An arginine sits beside a proline on a short helix of the target, offering a binder both a positive charge and a long aliphatic stem to lie against. The target is an RRM domain-containing protein from Komagataella, possibly just one domain of it, and the binder is a 63-residue helical miniprotein.

Target sequence: MATLYVRNLNEKVSVNTLKKKLDELFSPYGNVLAITAHKNLKMKGQAFVAYAKQENAIDAVQSLQGTMLFDKQLEIQDATSQSDAVLKETLGKTEFEDYLKKRKVEKEQKNRKRASSDEEPKQKTKRIKIVINNEPNKLLLLQKVDPELTSADIKSIFDKFQGLKEINLVKPRNLALIEFTEESAAVICKEALGQTIQIKNHECYLTYAKK

Starting binder: SEEEEEEFEEEFEELMEEMMEILKKLKKSGEISKEEREKYKRQYKNYLYAYYLLYEEYEDFIA

The predicted pose of the binder on its target:
């Protein structure tokens, strides 16, 4: 699988229209697994196009670079090989250096506010939406994983179940994916633990991941 | 709200950074074992699943 990062897209075009046109442009070069586009401030004008094979992604980049779409030229990067060197070439040297500096400052400032402020910014909880899926799957989804919880903390809960294959913590989303070797093993675990689990006094929610 | 948009932006940015780091590790294919490569592929798949969950939430937010 290979993923392309597409930039300089028209920000006034709807996401659905953009996805359709990107599918039309990219499909001749190979099997397109997914096209992802968003309108938020940081994701607008951007899309990801995933191919089944890297060869096809390389061909698409070479053929479609600079192609006009909705009055703007496509800027395409291979996200599987995206490095500081590729980003530097795309943004120009001065802009790239400013980008790196700004990102370091933003991350340090954000971490300091969380760690040292007497007035911690209130977490924005208005978007609390948990996924509930009752269709059995060998992959379980653990939600509302507090940032204080580590992979080891989570593993200590799931280790006692036979068939545990792997636990992947997705920290930016406060979730974890728990994979079992077989669906029956995951079902036994889910039924034993239930929908709500306490880990180090933090309440988490367990469901089957969607297939 | 403006606060909710900032939350989505932060979450998308963090996911994108983590996904790019995993892809960088996969790019070094000659320097990692087959087991490590399969581990990173599964990790990337799980982050992509989380990305689509966030994307669905965002679509509901702008609807």
């Amino acid at each position: 699988m290979a993923t392309l990062y597409v930039r300089n897209l028209n920000e006034k075009v709807s996401v659905n229209t953009l996805k359709k046109k990107l599918d039309e442009l990219f499909s001749p070069y190979g099997n397109v697994l997914a096209i992802t586009a968003h309108k938020n401030l940081k994701m607008k004008g951007q899309a990801f196009v995933a191919y089944a094979k890297q060869e096809n992604a390389i061909d698409a980049v070479q053929s479609l670079q600079g192609t006009m779409l909705f009055d703007k030229q496509l800027e395409i990067q291979d996200a599987t090989s995206q490095s500081d060197a590729v980003l530097k070439e795309t943004l120009g040297k001065t802009e790239f250096e400013d980008y790196l500096k700004k990102r370091k400052v933003e991350k340090e400032q954000k971490n300091r506010k969380r760690a040292s402020s007497d007035e911690e910014p209130k977490q924005k909880t208005k978007r609390i939406k948990i996924v509930i899926n009752n269709e059995p799957n060998k992959l379980l989804l653990l939600q509302k994983v507090d940032p204080e919880l580590t992979s080891a903390d989570i593993k200590s809960i799931f280790d006692k179940f036979q068939g545990l294959k792997e636990i992947n913590l997705v920290k930016p989303r406060n979730l974890a994916l728990i994979e079992f070797t077989e669906e029956s093993a995951a079902v036994i675990c889910k039924e034993a633990l239930g929908q709500t689990i306490q880990i180090k006094n933090h309440e988490c929610y367990l469901t089957y991941a969607k297939k | 709200s403006e606060e909710e948009e900032e939350e989505f932006e932060e979450e998308f940015e963090e996911l994108m950074e983590e996904m790019m780091e995993i892809l960088k590790k996969l790019k070094k294919s000659g320097e990692i074992s087959k087991e490590e490569r399969e581990k990173y592929k599964r990790q990337y798949k799980n982050y992509l699943y989380a990305y689509y969950l966030l994307y669905e939430e965002y679509e509901d937010f702008i609807a």

That arginine is R173, and its neighbor is P172. Each trial alters the parent, the best binder so far. All structures and binding outcomes here are computed predictions, with no assay behind them.

## Trial 1: Y47F

On the binder's second helix, Y47 rests against the target's V170 and hydrogen-bonds to the backbone of L169. Can phenylalanine stand in?

Predicted affinity is far lower, and Y47 stays. The variant has no reliable pose to inspect, but the missing hydroxyl suggests that the backbone hydrogen bond helps seat this parent.

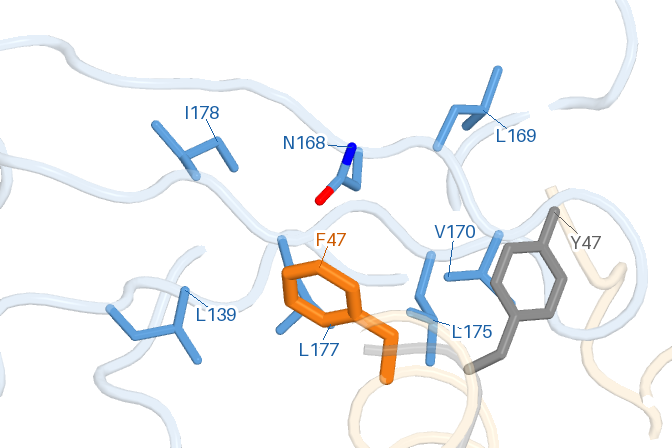
Y47F overlaid on the parent's pose near target L169 and V170, with the old side chain gray, the new one orange and target residues blue. Throughout, dashed lines are the polar contacts of just the one model drawn; the text goes by what most predictions agree on, which may be fewer bonds.

## Trial 2: E18I

E18, on the binder's first helix, lies against the target's P172. What does isoleucine do here?

Predicted binding is improved, making this the new parent. I18 still touches P172, though the binder docks differently. A hydrocarbon side chain probably suits the proline ring better than a carboxylate does.

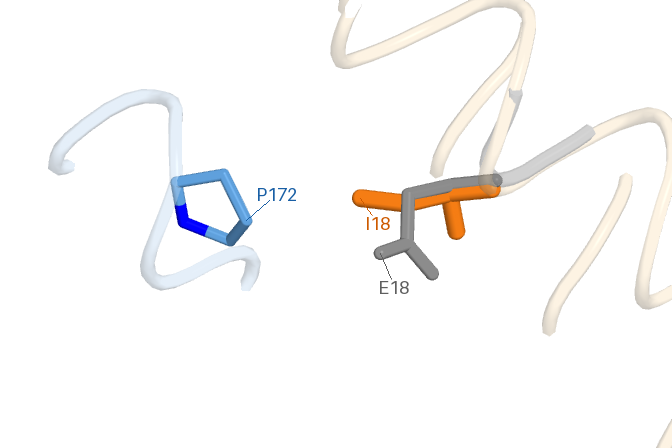
E18I beside target P172, with the old binder overlaid on the new pose.

## Trial 3: Q43K

Q43, on the binder's second helix, has no lasting contact with the target. Does a positive charge matter here?

Predicted binding is essentially unchanged, so the parent stands. The pose moves somewhat, but lysine finds no partner either.

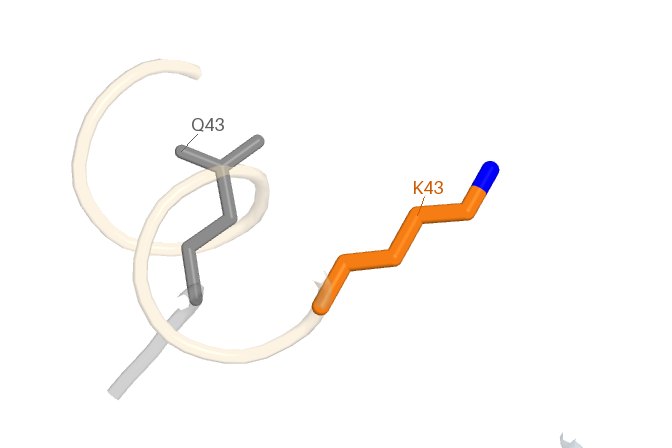
Q43K, with no target residue near enough to draw.

## Trial 4: F8Y

Early in the first helix, the binder's F8 leans on the target's R127. What comes of adding a hydroxyl?

The predicted effect is neutral, and F8 is kept. Y8 makes the same contact, so the ring is probably what counts. The pose shifts and the binder's E13 pairs with the target's R103, to no evident benefit.

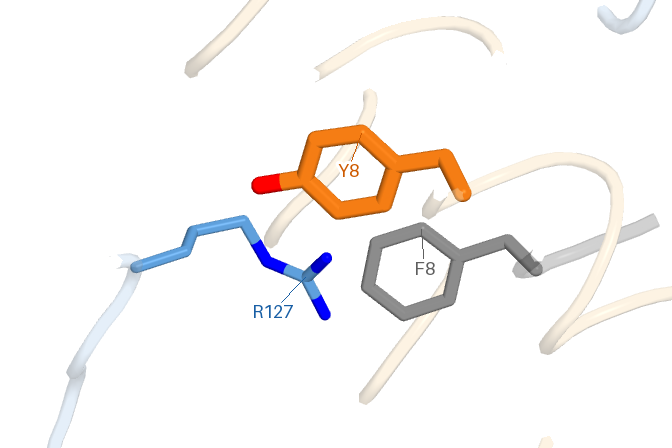
F8Y beside target R127.

## Trial 5: A63Q

The binder ends in A63, a loop residue with no persistent target contact. Does glutamine make a difference?

Predicted affinity stays about level, and the replacement is dropped. Q63 also remains off the interface, while a shifted pose again pairs binder E13 with target R103.

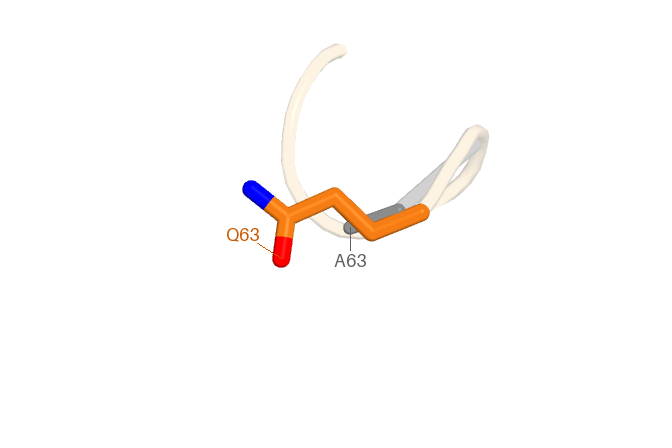
A63Q, with the old binder overlaid on the new pose and no target residue in range.

## Trial 6: M16E and K39R

Neither M16, on the binder's first helix, nor K39, on its second, holds a target contact. What happens when they become glutamate and arginine together?

The predicted effect is positive, and both are carried forward. In a new pose, E16 lies against the target's L100 and R103 and forms a salt bridge with the latter, while R39 remains unengaged. The charge pair is a plausible explanation, but neither replacement is tested alone.

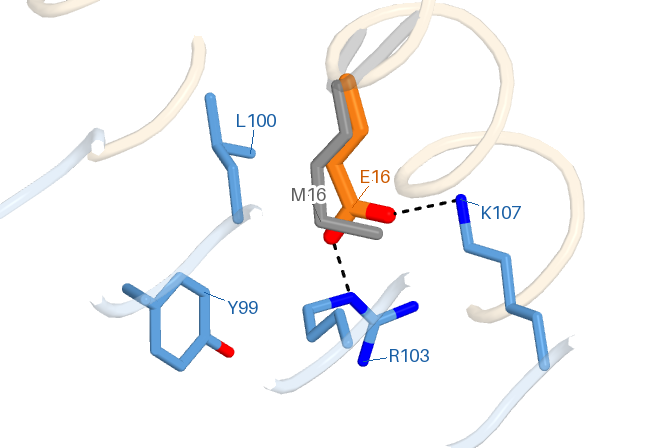
M16E near target L100 and R103, with the old binder overlaid on the new pose.

## Trial 7: L54E

The binder's L54, on the second helix, presses against the target's R173. How does an acid fare beside that arginine?

Predicted binding is sharply reduced, so leucine stays. E54 makes no stable contact. As the pose shifts, binder A50 loses R173 and binder D60 loses its salt bridge to target K129. Leucine probably supplies nonpolar packing that glutamate cannot.

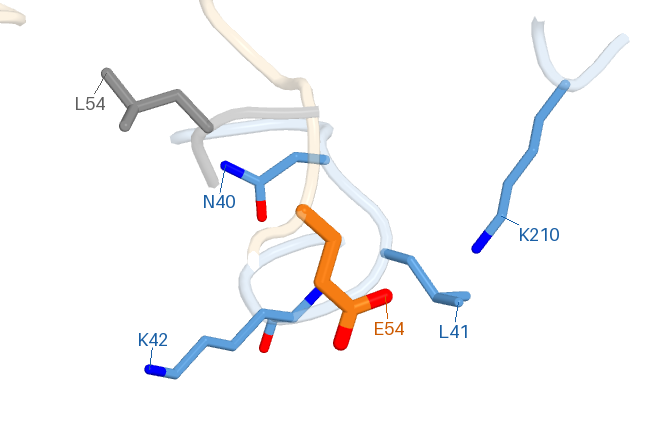
L54E near target N40, L41, K42 and K210, with the old binder overlaid on the new pose.

## Trial 8: Y49M

On the second helix, the binder's Y49 covers the target's L141, L177 and A209 and hydrogen-bonds to the backbone of K210. Will a flexible, nonpolar methionine serve?

The predicted effect is strongly negative, and the parent is retained. M49 reaches target L139 and L177 but gives up L141, A209 and the hydrogen bond, and binder A50 leaves R173. This patch seems to suit a broad ring with a polar tip.

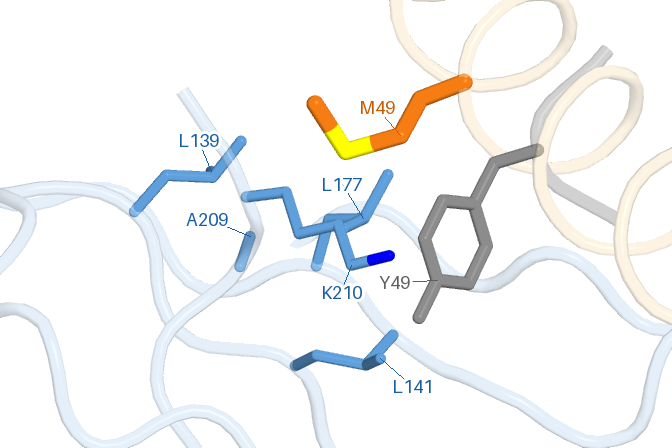
Y49M among target L139, L141, L177, A209 and K210.

## Trial 9: L15Y

L15, on the binder's first helix, sits against the target's R173. How is a larger, aromatic side chain received?

Predicted affinity is much lower, and the replacement is discarded. No trustworthy pose emerges, so crowding by the ring is only a guess.

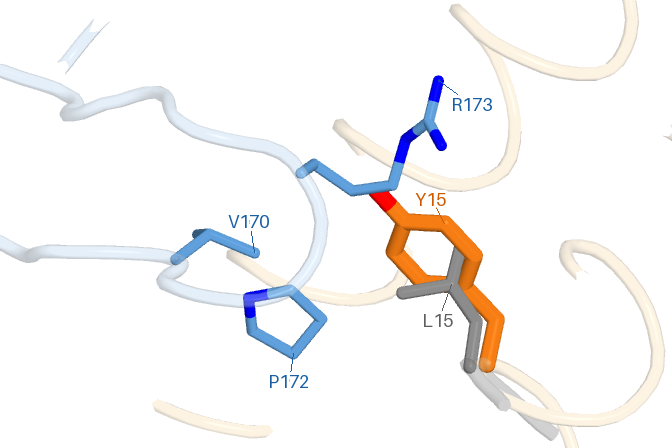
L15Y overlaid on the parent's pose near target V170, P172 and R173.

## Trial 10: L15V

The same binder leucine, with its contact to target R173, now becomes valine. What does a smaller side chain do?

Predicted binding is greatly reduced, and L15 remains. V15 touches both P172 and R173. The binder's Y47 and A50 trade contacts with that pair for the target's L169 backbone and V170, and binder N46 loses its hydrogen bond to target N168. These mixed changes do not explain so large a drop. With tyrosine also disfavored, leucine's particular shape may matter.

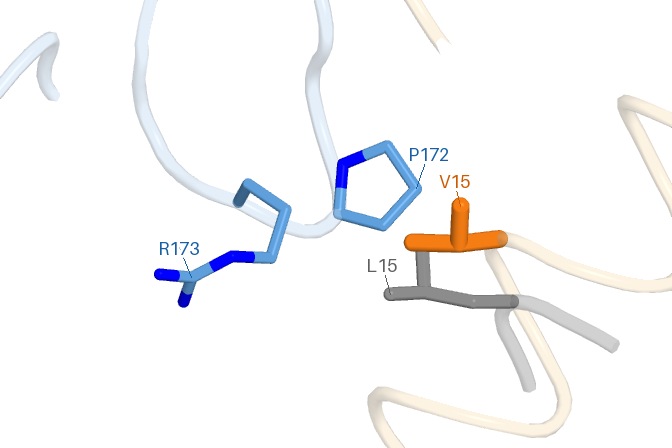
L15V beside target P172 and R173.

## Trial 11: N46H

From the binder's second helix, N46 touches the target's strand residues N168 and L177, hydrogen-bonding to N168. What changes with histidine?

Predicted affinity is higher, and H46 joins the parent. It keeps those contacts, reaches target L139 and E166, and adds a hydrogen bond to E179. The binder's R42 and Q43 also gain packing, although its Y47 and A50 lose touch with P172 and R173. Histidine's ring likely suits this mixed surface, covering leucines while bonding to polar groups.

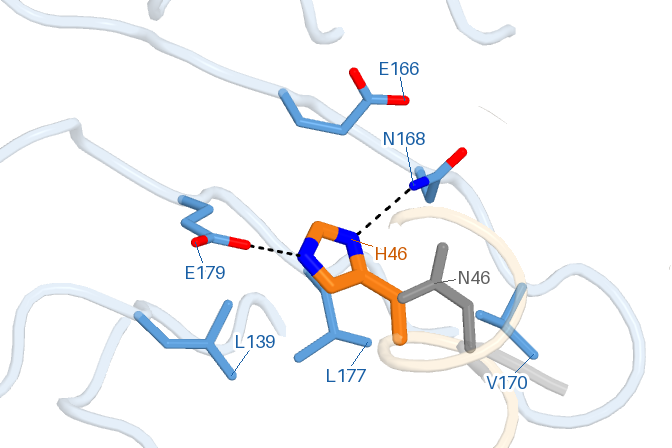
N46H among target L139, E166, N168, L177 and E179.

## Trial 12: E9P

In this parent, the binder's E9 forms a salt bridge from the first helix to the target's R103. What follows from a proline here?

The predicted effect is large and negative, so E9 is kept. P9 has no steady partner, and the binder adopts another pose. Proline removes the charge and lacks the backbone NH that a helix uses, so either could be responsible.

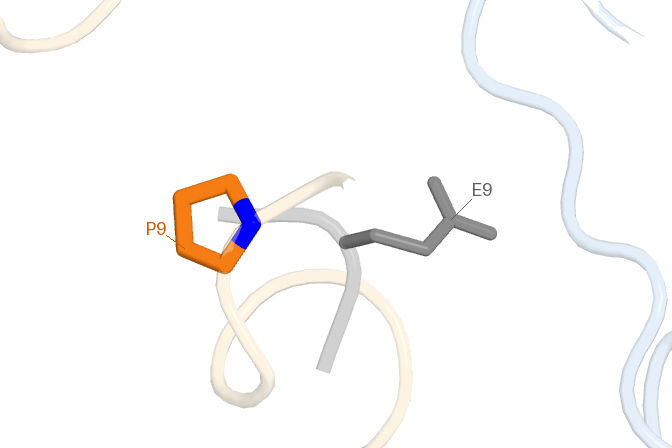
E9P, with the old binder overlaid on the new pose and no target residue close enough to show.

## Trial 13: Y51D

The binder's Y51, on the second helix, meets the target's F96. Can aspartate take its place?

Predicted binding is severely reduced, leaving the parent as it is. The variant has no dependable pose. A short, charged side chain is presumably a poor partner for a phenyl ring.

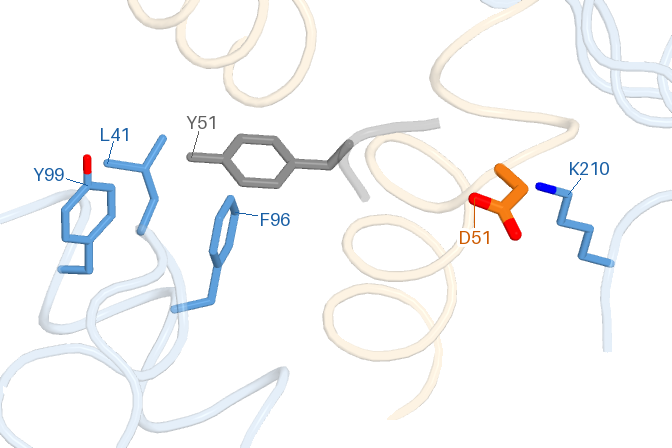
Y51D overlaid on the parent's pose near target L41, F96, Y99 and K210.

## Trial 14: Y49G

The binder's Y49 still spans target L141, L177 and A209 and bonds to the K210 backbone. What if its side chain is removed?

Predicted affinity ends up far lower, and tyrosine stays. G49 holds no contact, and in the shifted pose the first helix loses contacts with target E97, R103 and K107 while gaining one with K93. As with methionine, losing the ring and hydroxyl is the likely cause, and glycine may also loosen the helix.

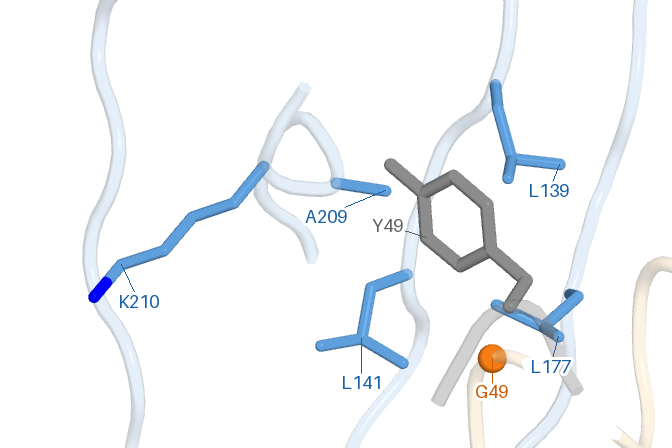
Y49G facing target L139, L141, L177, A209 and K210.

## Trial 15: Q43K

The binder's Q43, free of the target in trial 3, now rests on the target's N168. How does lysine do in this setting?

This time predicted binding is improved, and K43 is adopted. It touches N168 just as glutamine does, while the pose shifts and binder E13 loses its salt bridge to target K107. The contacts do not account for the gain, though the target's nearby E166 may favor a positive charge.

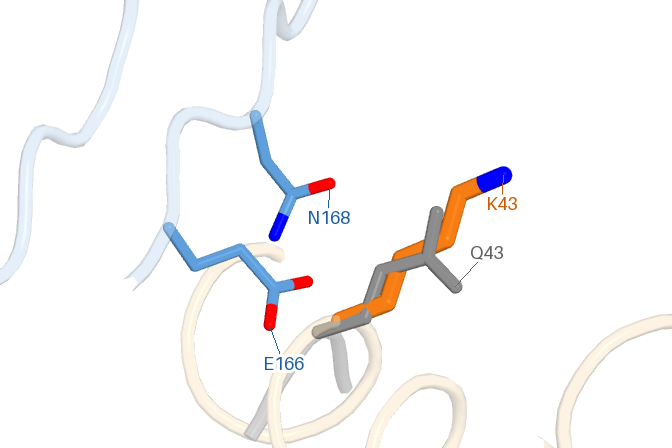
Q43K near target E166 and N168.

## What this target wants

The best design carries M16E, E18I, K39R, Q43K and N46H. Its predicted binding is greatly improved over the start, and its interface is modelled with confidence.

Final binder: SEEEEEEFEEEFEELEEIMMEILKKLKKSGEISKEERERYKRKYKHYLYAYYLLYEEYEDFIA

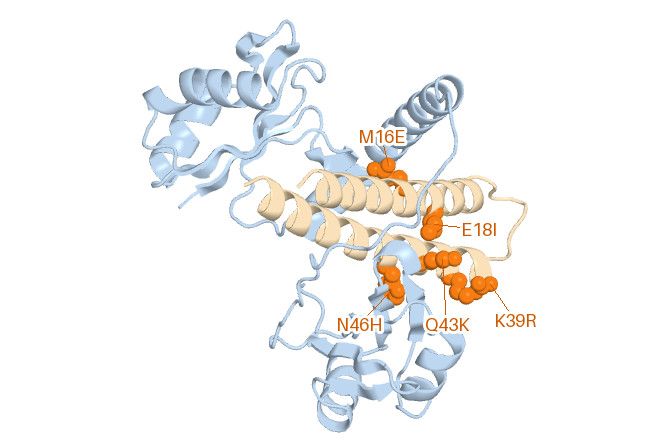
The final complex, with the target pale blue, the binder pale orange and side chains that differ from the start as orange spheres.

Along the target's strands, the predictions favor rings that can also hydrogen-bond: binder Y47 at the L169 backbone, Y49 over L141 and L177, and H46 between N168 and E179. Lysine is preferred at binder position 43 once it reaches the interface.

Around the target's P172 and R173, they favor aliphatic side chains, with leucine at binder positions 15 and 54 and isoleucine at 18. The binder's E11 and E57, untested here, supply the salt bridges to R173. The target's helix bearing F96 and R103 is met by the binder's aromatic Y51 and acidic E16, though E16 is only tested alongside R39.

The predictions argue against acids at binder positions 51 and 54, tyrosine or valine at 15, proline at 9, and giving up the tyrosines at 47 and 49.